Mutating a minibinder against an antibiotic biosynthesis monooxygenase from Euryarchaeota

Target sequence: MGEDTIFSIGEWTVTPGKEKVFLEKWRDFSQWSLNHINGGRWVYVVQDRERPNKFISFGIWESAEDYAAWRHSTKFKSAFAEFGNLCDKVEYSTSTEVLHRYR

Starting binder: DDDDDDDDDEEIIREMADAMDEFYDLYEEAEALRADDGGTEEASEKAIRRLYRQKSRELRRRGKENGNPNEYRVLSNFLEMEYQDALLIVRAKN

The two are predicted to dock like this:
Amino acid sequence: MGEDTIFSIGEWTVTPGKEKVFLEKWRDFSQWSLNHINGGRWVYVVQDRERPNKFISFGIWESAEDYAAWRHSTKFKSAFAEFGNLCDKVEYSTSTEVLHRYR
Amino acid sequence: DDDDDDDDDEEIIREMADAMDEFYDLYEEAEALRADDGGTEEASEKAIRRLYRQKSRELRRRGKENGNPNEYRVLSNFLEMEYQDALLIVRAKN
């Protein structure tokens, strides 16, 4: 097996007071991502229940090639720069899927 | 003047996105190294680390001259993402 499904995971500590703008930008960016990257499956952004300025994003890409196309798109670059201006800290990683369950 | 601040933010974002293009050299080099049948994983990782250090030094110098700590932090985060992705590419060669 050569390629596994890639999970892109971002941890965003948004500057207090900029959470609404952050979510608006993420809404636009996630919609673009799913519309324009063929192997994009879904995107989630969740908010920490105790720290309202902390968010975690998940993206699922069918292949390393789809992930790379997303990461190197003009839209990703501009979105990441915009998010950086709205955040005090960003942490990023990727993972491969080892288990899923559906109902 | 709040309107002037908005225009400056847009230009800063565009400048950061343009700078990010230079970090794609890591991805391109990693793909070239992965495709090279004559290279080893160890040599490929060393080449990627060398390129990453070069980009990091240039970014650090720019950050001192620019004086914008948010811009430096954003670009440093992006460079680190490209570096880790590049390492994964060359490690998958076998």

All structures and changes in binding described here were predicted by computer, and none was measured experimentally.

1. The first design changed the binder's methionine 20 to glutamine and valine 74 to tyrosine. Met20, in helix 1, had rested against the target's Lys77, Phe80 and Ala81, and Val74, in helix 3, against Phe80 and Gly84. Predicted affinity decreased sharply, so the starting binder remained the template. The pose shifted, with Gln20 hydrogen bonding to the target's Lys77 and Arg71 backbone. Neither new residue packed on Phe80, suggesting that polar bonds were poor compensation for that hydrophobic contact.

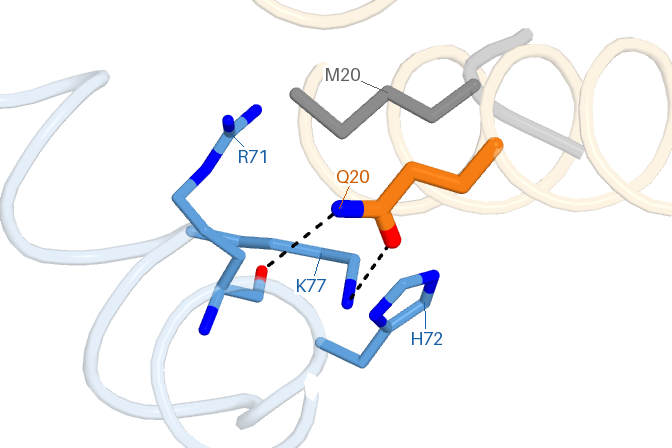
Methionine 20 to glutamine near target Arg71, His72 and Lys77, with the old binder overlaid on the new pose (old side chain gray, new orange, target residues blue). Throughout, dashed lines are the polar contacts of just the one model drawn; the text goes by what most predictions agree on, which may be fewer bonds.

2. Tyrosine 27 went to leucine and asparagine 77 to leucine. Tyr27 had covered the target's Ala68 and His72, while Asn77 only grazed Phe80 and Val90. This design was expected to be a much weaker binder. It could not be placed reliably on the target, and the pair alone did not reveal which mutation was responsible.

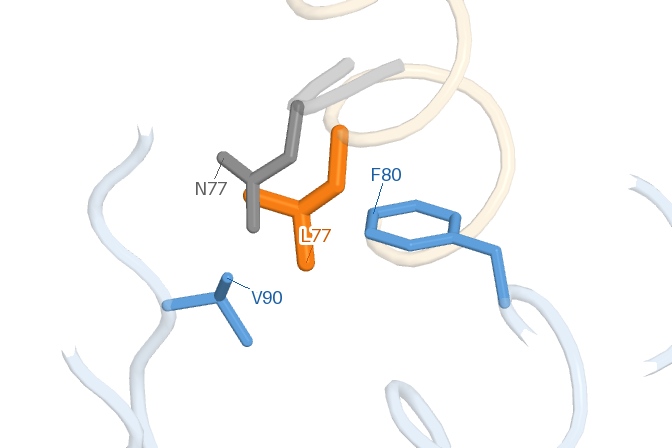
Asparagine 77 to leucine, with target Phe80 and Val90.

3. Three mutations went into helix 3: phenylalanine 78 to proline, methionine 81 to phenylalanine and glutamate 82 to proline. Phe78 and Met81 had shared the target's Phe76 and Phe80, with Met81 also reaching Arg71 and Tyr92. Glu82 had formed a salt bridge with Arg71 and a hydrogen bond with His72. Predicted affinity fell steeply, and no dependable pose emerged. Proline lacks a backbone amide hydrogen, so two of them probably disrupted the helix.

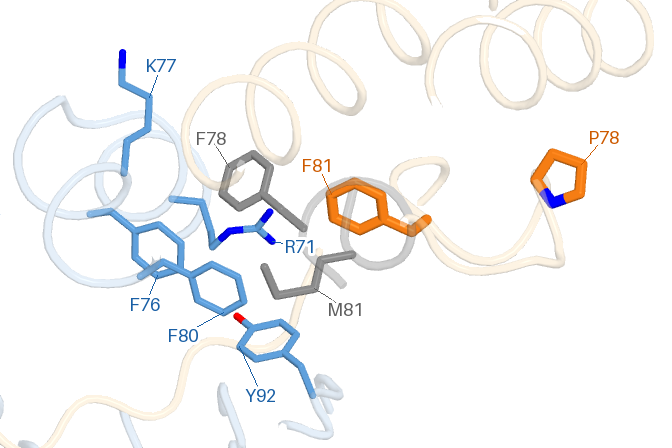
Methionine 81 to phenylalanine and phenylalanine 78 to proline, overlaid on the earlier pose with target Arg71, Phe76, Lys77, Phe80 and Tyr92.

4. Next came alanine 17 to glycine and phenylalanine 78 to tryptophan. Ala17 had touched the target's Lys77, and Phe78 its Phe76 and Phe80. Predicted affinity decreased. Trp78 kept both aromatic partners and added Lys77, but Gly17 made no lasting contact and helix 1 lost packing elsewhere. Glycine's flexibility may have loosened that helix, or the larger ring may have displaced it.

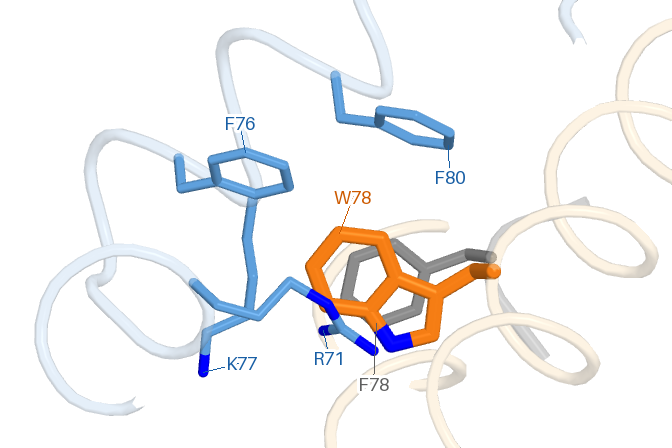
Phenylalanine 78 to tryptophan among target Arg71, Phe76, Lys77 and Phe80.

5. Methionine 16, which lay against the target's Ala81, became serine, and alanine 17, against Lys77, became proline. The result was expected to be a weaker binder. Both positions lost their hold, plausibly because serine was too short and proline distorted helix 1.

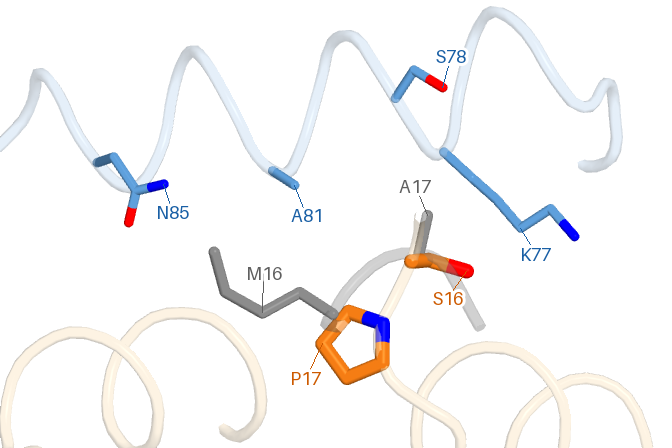
Methionine 16 to serine and alanine 17 to proline, with target Lys77, Ser78, Ala81 and Asn85.

6. This design combined aspartate 9 to glutamate with asparagine 77 to leucine. Asp9 had only brushed the target's Asn85, and Asn77 its Phe80 and Val90. Predicted affinity increased, and both mutations entered the template. Glu9 made no stable contact, whereas Leu77 settled against the target's Phe80, Val90 and Tyr92. Filling that hydrophobic patch was the likely benefit, which also cast suspicion on the loss of Tyr27 in design 2.

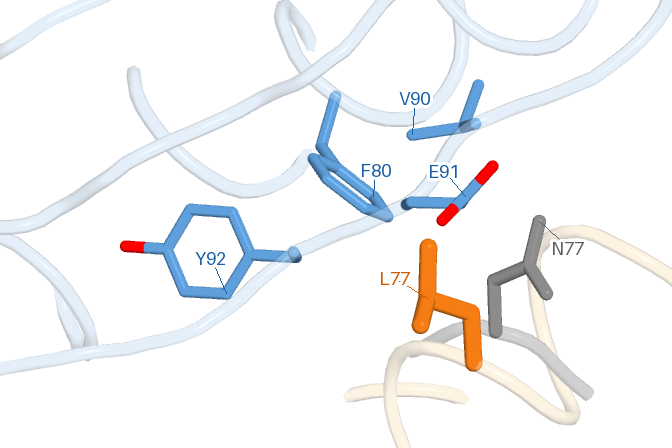
Asparagine 77 to leucine beside target Phe80, Val90, Glu91 and Tyr92.

7. Alanine 17 was changed to glutamate and tyrosine 24 to leucine. Ala17 had touched the target's Lys77, while Tyr24 packed on His72 and Lys77 and hydrogen bonded to the Arg71 backbone. A large decrease in predicted affinity followed. Glu17 gained a salt bridge to the target's Lys77, but the binder's Asp21 lost its own. Leu24 fell out of contact, so removing the aromatic ring was probably costly.

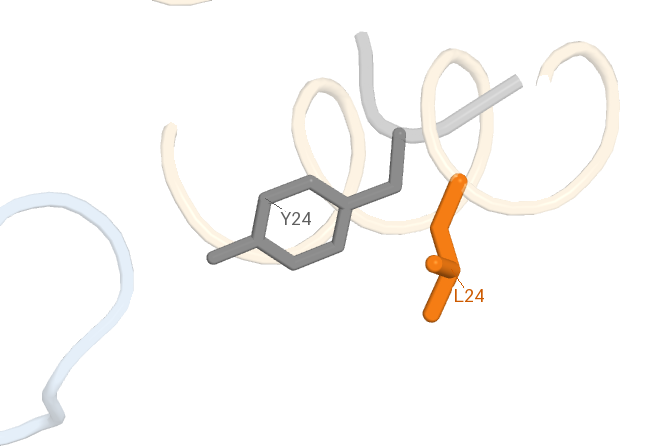
Tyrosine 24 to leucine, with the old binder overlaid on the new pose.

8. The mutations were methionine 20 to leucine, phenylalanine 78 to valine and glutamate 82 to methionine. In the template, Met20 touched the target's Lys77 and Ala81, Phe78 touched Phe76, Lys77 and Phe80, and Glu82 paired with Arg71. Much weaker binding was predicted, with no trustworthy pose. Losing a central ring and a salt bridge together may have been too much.

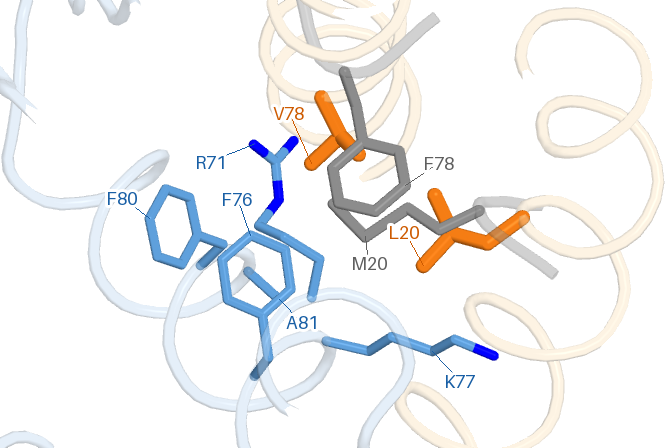
Phenylalanine 78 to valine and methionine 20 to leucine, with target Arg71, Phe76, Lys77, Phe80 and Ala81.

9. Lysine 46 went to arginine, asparagine 70 to lysine and valine 74 to threonine. Lys46, in helix 2, had no regular target partner. Asn70 had hydrogen bonded to the target's Gly84 backbone, and Val74 had packed on Phe80 and Gly84. This design was expected to be a stronger binder and became the template. Arg46 stayed clear of the interface, and Thr74, similar in shape to valine, kept the packing. Lys70 reached the target's Asp88 for a salt bridge and Thr15 for a hydrogen bond. Those bonds may explain the gain despite the target's positive Lys18 nearby, though no mutation was tested alone.

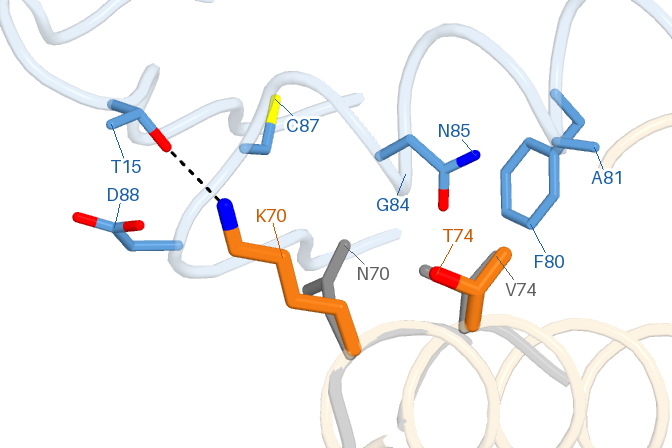
Asparagine 70 to lysine and valine 74 to threonine, with target Thr15, Phe80, Gly84, Asn85 and Asp88 among the residues shown.

10. Phenylalanine 78 to lysine was paired with glutamate 82 to glutamine. Phe78 had packed on the target's Phe76 and Phe80, and Glu82 had bonded to Arg71 and His72. Predicted affinity dropped heavily, and the binding position became uncertain. Putting a positive charge into an aromatic patch while removing the negative partner of the target's Arg71 probably suited neither site.

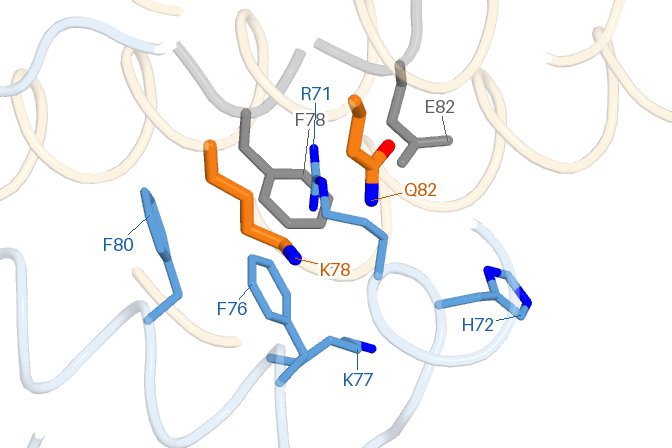
Phenylalanine 78 to lysine and glutamate 82 to glutamine, with target Arg71, His72, Phe76, Lys77 and Phe80.

11. Here alanine 17 became valine and phenylalanine 78 became tyrosine. Ala17 was by now only skimming the target's Lys77, and Phe78 still sat on Phe76 and Phe80. Predicted affinity rose, and both mutations were carried forward. Val17 packed on the target's Lys77 and Ser78. Tyr78 kept the aromatic contacts, added packing on Arg71 and Lys77, and hydrogen bonded to Arg71, including its backbone. The binder's Tyr24 lost its bond to that backbone, but the closer fit at both mutated sites apparently outweighed this.

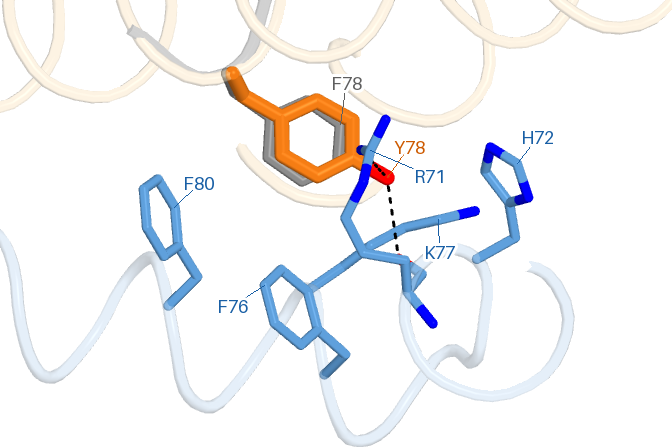
Phenylalanine 78 to tyrosine among target Arg71, His72, Phe76, Lys77 and Phe80.

12. Tyrosine 27 was mutated to threonine and tyrosine 78 to tryptophan. Tyr27 had lain on the target's Ala68 and His72, while Tyr78 bonded to Arg71 and packed around Phe76 and Phe80. The design was expected to bind more weakly. Thr27 no longer reached the target, and Trp78 preserved the packing without the hydrogen bonds. Either loss could have mattered.

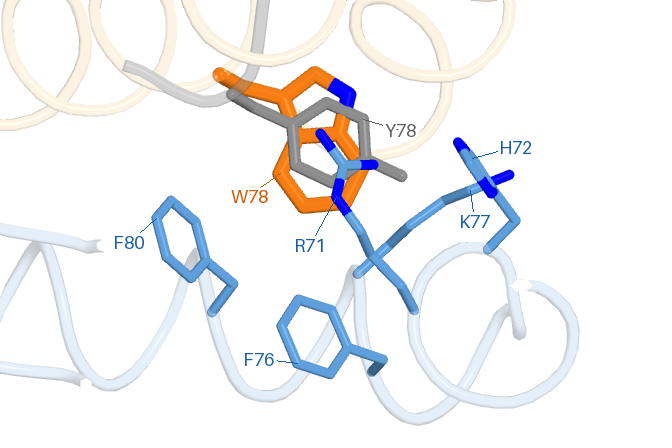
Tyrosine 78 to tryptophan, with target Arg71, His72, Phe76, Lys77 and Phe80.

13. This design had lysine 70 to threonine, tyrosine 78 to asparagine and glutamate 82 to alanine. Lys70 had paired with the target's Asp88, Tyr78 had filled the aromatic patch, and Glu82 had paired with Arg71. Predicted affinity decreased greatly, and the complex had no well-defined arrangement. The shorter side chains presumably gave up too many anchors at once.

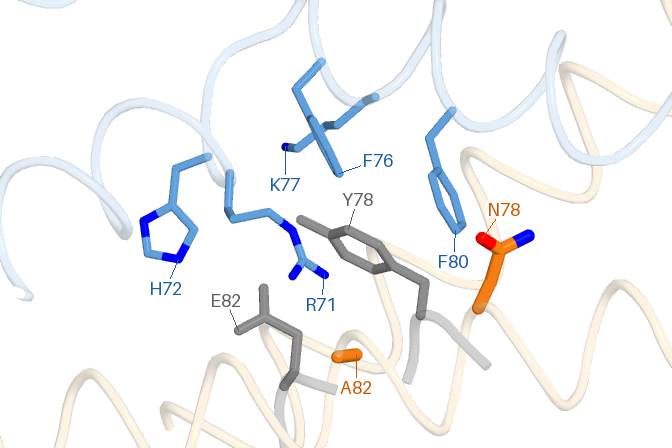
Tyrosine 78 to asparagine and glutamate 82 to alanine near target Arg71, His72, Phe76, Lys77 and Phe80.

14. Valine 17 went to isoleucine, arginine 73 to phenylalanine and glutamate 82 to arginine. Val17 had touched the target's Lys77 and Ser78, Arg73 had bonded to the backbone of Gly84, Cys87 and Asp88, and Glu82 to Arg71 and His72. A far weaker binder was predicted. Ile17 packed on the target's Ser78 and Ala81, and Phe73 on Lys89 and Val90. Arg82 still made hydrogen bonds, but replacing a salt bridge with a like charge beside the target's Arg71 was the likeliest problem.

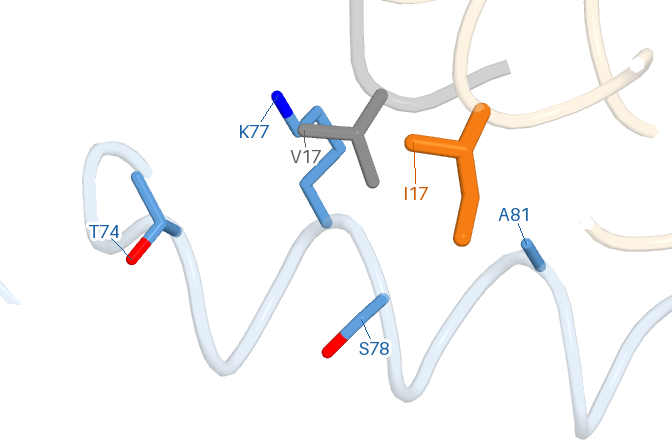
Valine 17 to isoleucine, with target Thr74, Lys77, Ser78 and Ala81.

15. Leucine 77 to glutamate came with tyrosine 78 to leucine. Leu77 had packed on the target's Phe80 and Val90, and Tyr78 on Arg71, Phe76, Lys77 and Phe80. Predicted affinity fell a long way. Glu77 hydrogen bonded to the target's Tyr92 backbone but left Phe80, while Leu78 retained only Phe80. The hydrophobic center was probably left underfilled, with a charge at its edge.

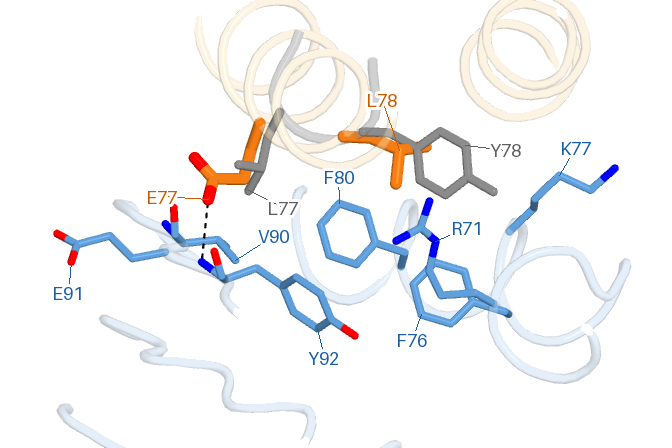
Tyrosine 78 to leucine and leucine 77 to glutamate, with target Arg71, Phe76, Phe80, Val90 and Tyr92 among the residues shown.

16. The mutations were methionine 16 to phenylalanine, aspartate 21 to asparagine and glutamate 82 to arginine. Met16 had touched the target's Ala81, while Asp21 and Glu82 formed salt bridges with Lys77 and Arg71, respectively. This was expected to be a much weaker binder. Phe16 and Asn21 kept the same partners, the latter through a hydrogen bond. Arg82 contacted only the target's His72, and the binder's Tyr78 lost part of its grip on Arg71. As in design 14, charge reversal was the main suspect.

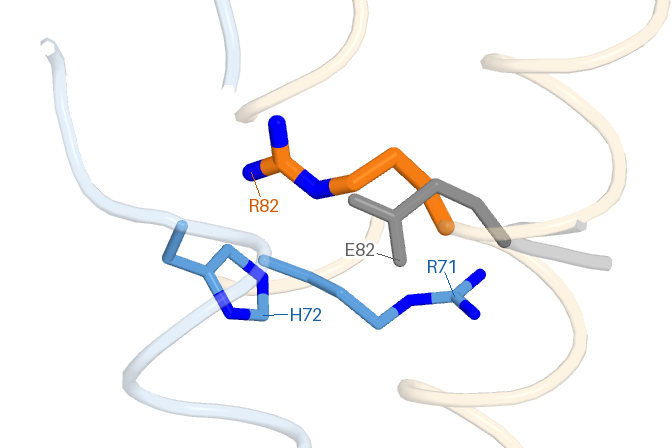
Glutamate 82 to arginine beside target Arg71 and His72.

17. Glutamate 71 became proline, arginine 73 became glutamine and tyrosine 78 became tryptophan. The binder's Glu71 had hardly reached the target's Asn85, Arg73 had bonded to the backbone around Cys87, and Tyr78 to Arg71. Predicted affinity went down. Pro71 remained marginal, Gln73 lost contact, and Trp78 again packed without hydrogen bonding. The lost bonds or a proline within helix 3 could have accounted for it.

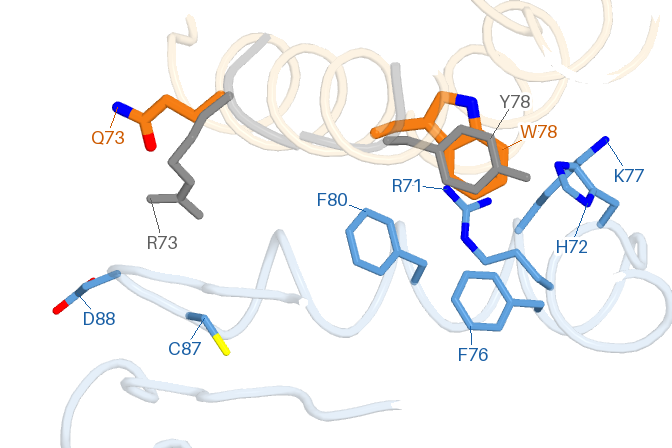
Tyrosine 78 to tryptophan and arginine 73 to glutamine, with target Arg71, His72, Phe76, Lys77, Phe80, Cys87 and Asp88.

18. Aspartate 21 was changed to serine and arginine 73 to glutamate. Asp21 had paired with the target's Lys77, and Arg73 had bonded to the backbone of Gly84, Cys87 and Asp88. Predicted affinity was essentially unchanged, and the template stayed as it was. Ser21 hydrogen bonded to the target's Lys77, while Glu73 found no steady partner. Both original interactions therefore seemed dispensable, pointing toward the other mutations in designs 14, 16 and 17.

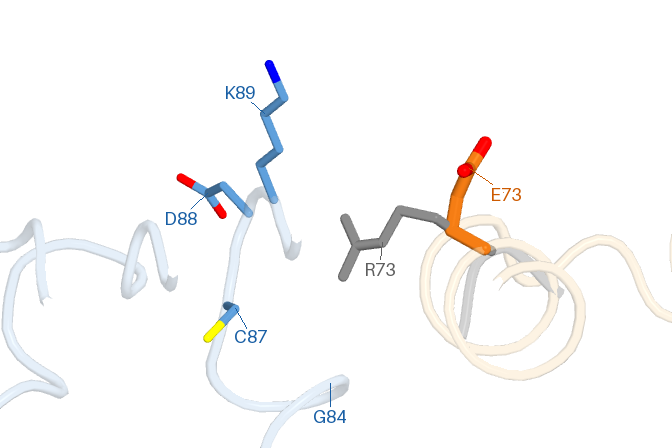
Arginine 73 to glutamate near target Gly84, Cys87, Asp88 and Lys89.

19. Tyrosine 78 returned to phenylalanine, and methionine 81 went to valine. Both had packed on the target's Arg71, Phe76 and Phe80, with Tyr78 also hydrogen bonding to Arg71 and Met81 reaching Tyr92. The design was expected to be a weaker binder. Phe78 kept its packing but lacked the hydroxyl, and Val81 lost both target phenylalanines. Methionine's longer reach was probably useful here, though the two effects were not separated.

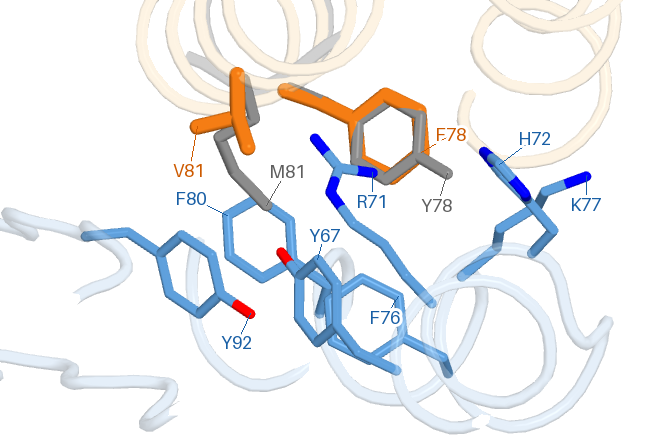
Tyrosine 78 to phenylalanine and methionine 81 to valine, with target Tyr67, Arg71, His72, Phe76, Lys77, Phe80 and Tyr92.

Design 11 was the best overall, with a confidently modelled interface and far higher predicted affinity than the starting binder. It carried the mutations from designs 6, 9 and 11.

Final binder: DDDDDDDDEEEIIREMVDAMDEFYDLYEEAEALRADDGGTEEASERAIRRLYRQKSRELRRRGKENGNPKEYRTLSLYLEMEYQDALLIVRAKN

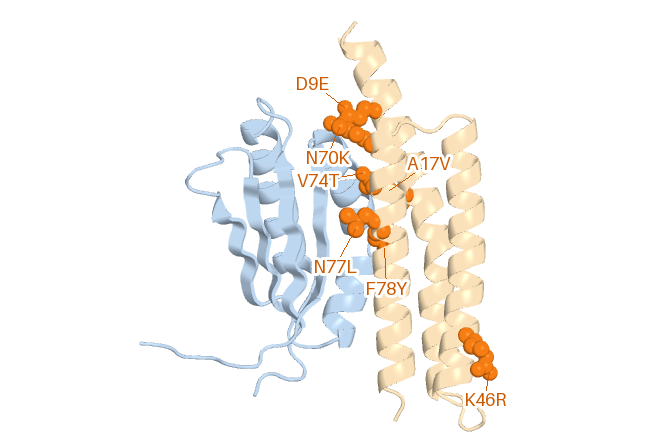
The final complex, with the target pale blue, the binder pale orange and side chains that differ from the start as orange spheres.

The predictions favored filling the target's hydrophobic surface at Phe76, Phe80, Val90 and Tyr92 from helix 3. That meant a compact residue at binder position 74, leucine at 77, an aromatic ring at 78 and a long nonpolar methionine at 81. Tyrosine looked most suitable at 78 because it also hydrogen bonded to the target's Arg71.

Around that center, the favored binder offered Glu82 and Asp85 to the target's Arg71, and Lys70 to its Asp88. Helix 1 added nonpolar packing from Ile13, Met16, Val17 and Met20 along the target's Lys77 to Glu82 stretch, and the rings of Tyr24 and Tyr27 against His72. The binder's Asp21 and Arg73 appeared replaceable.

The predictions argued against removing the negative charge at binder position 82, putting nonaromatic residues at 24, 27 or 78, burying a charge near the target's Phe80, and placing proline or glycine in the contacting helices. Since every design combined mutations, each of these preferences remained an inference.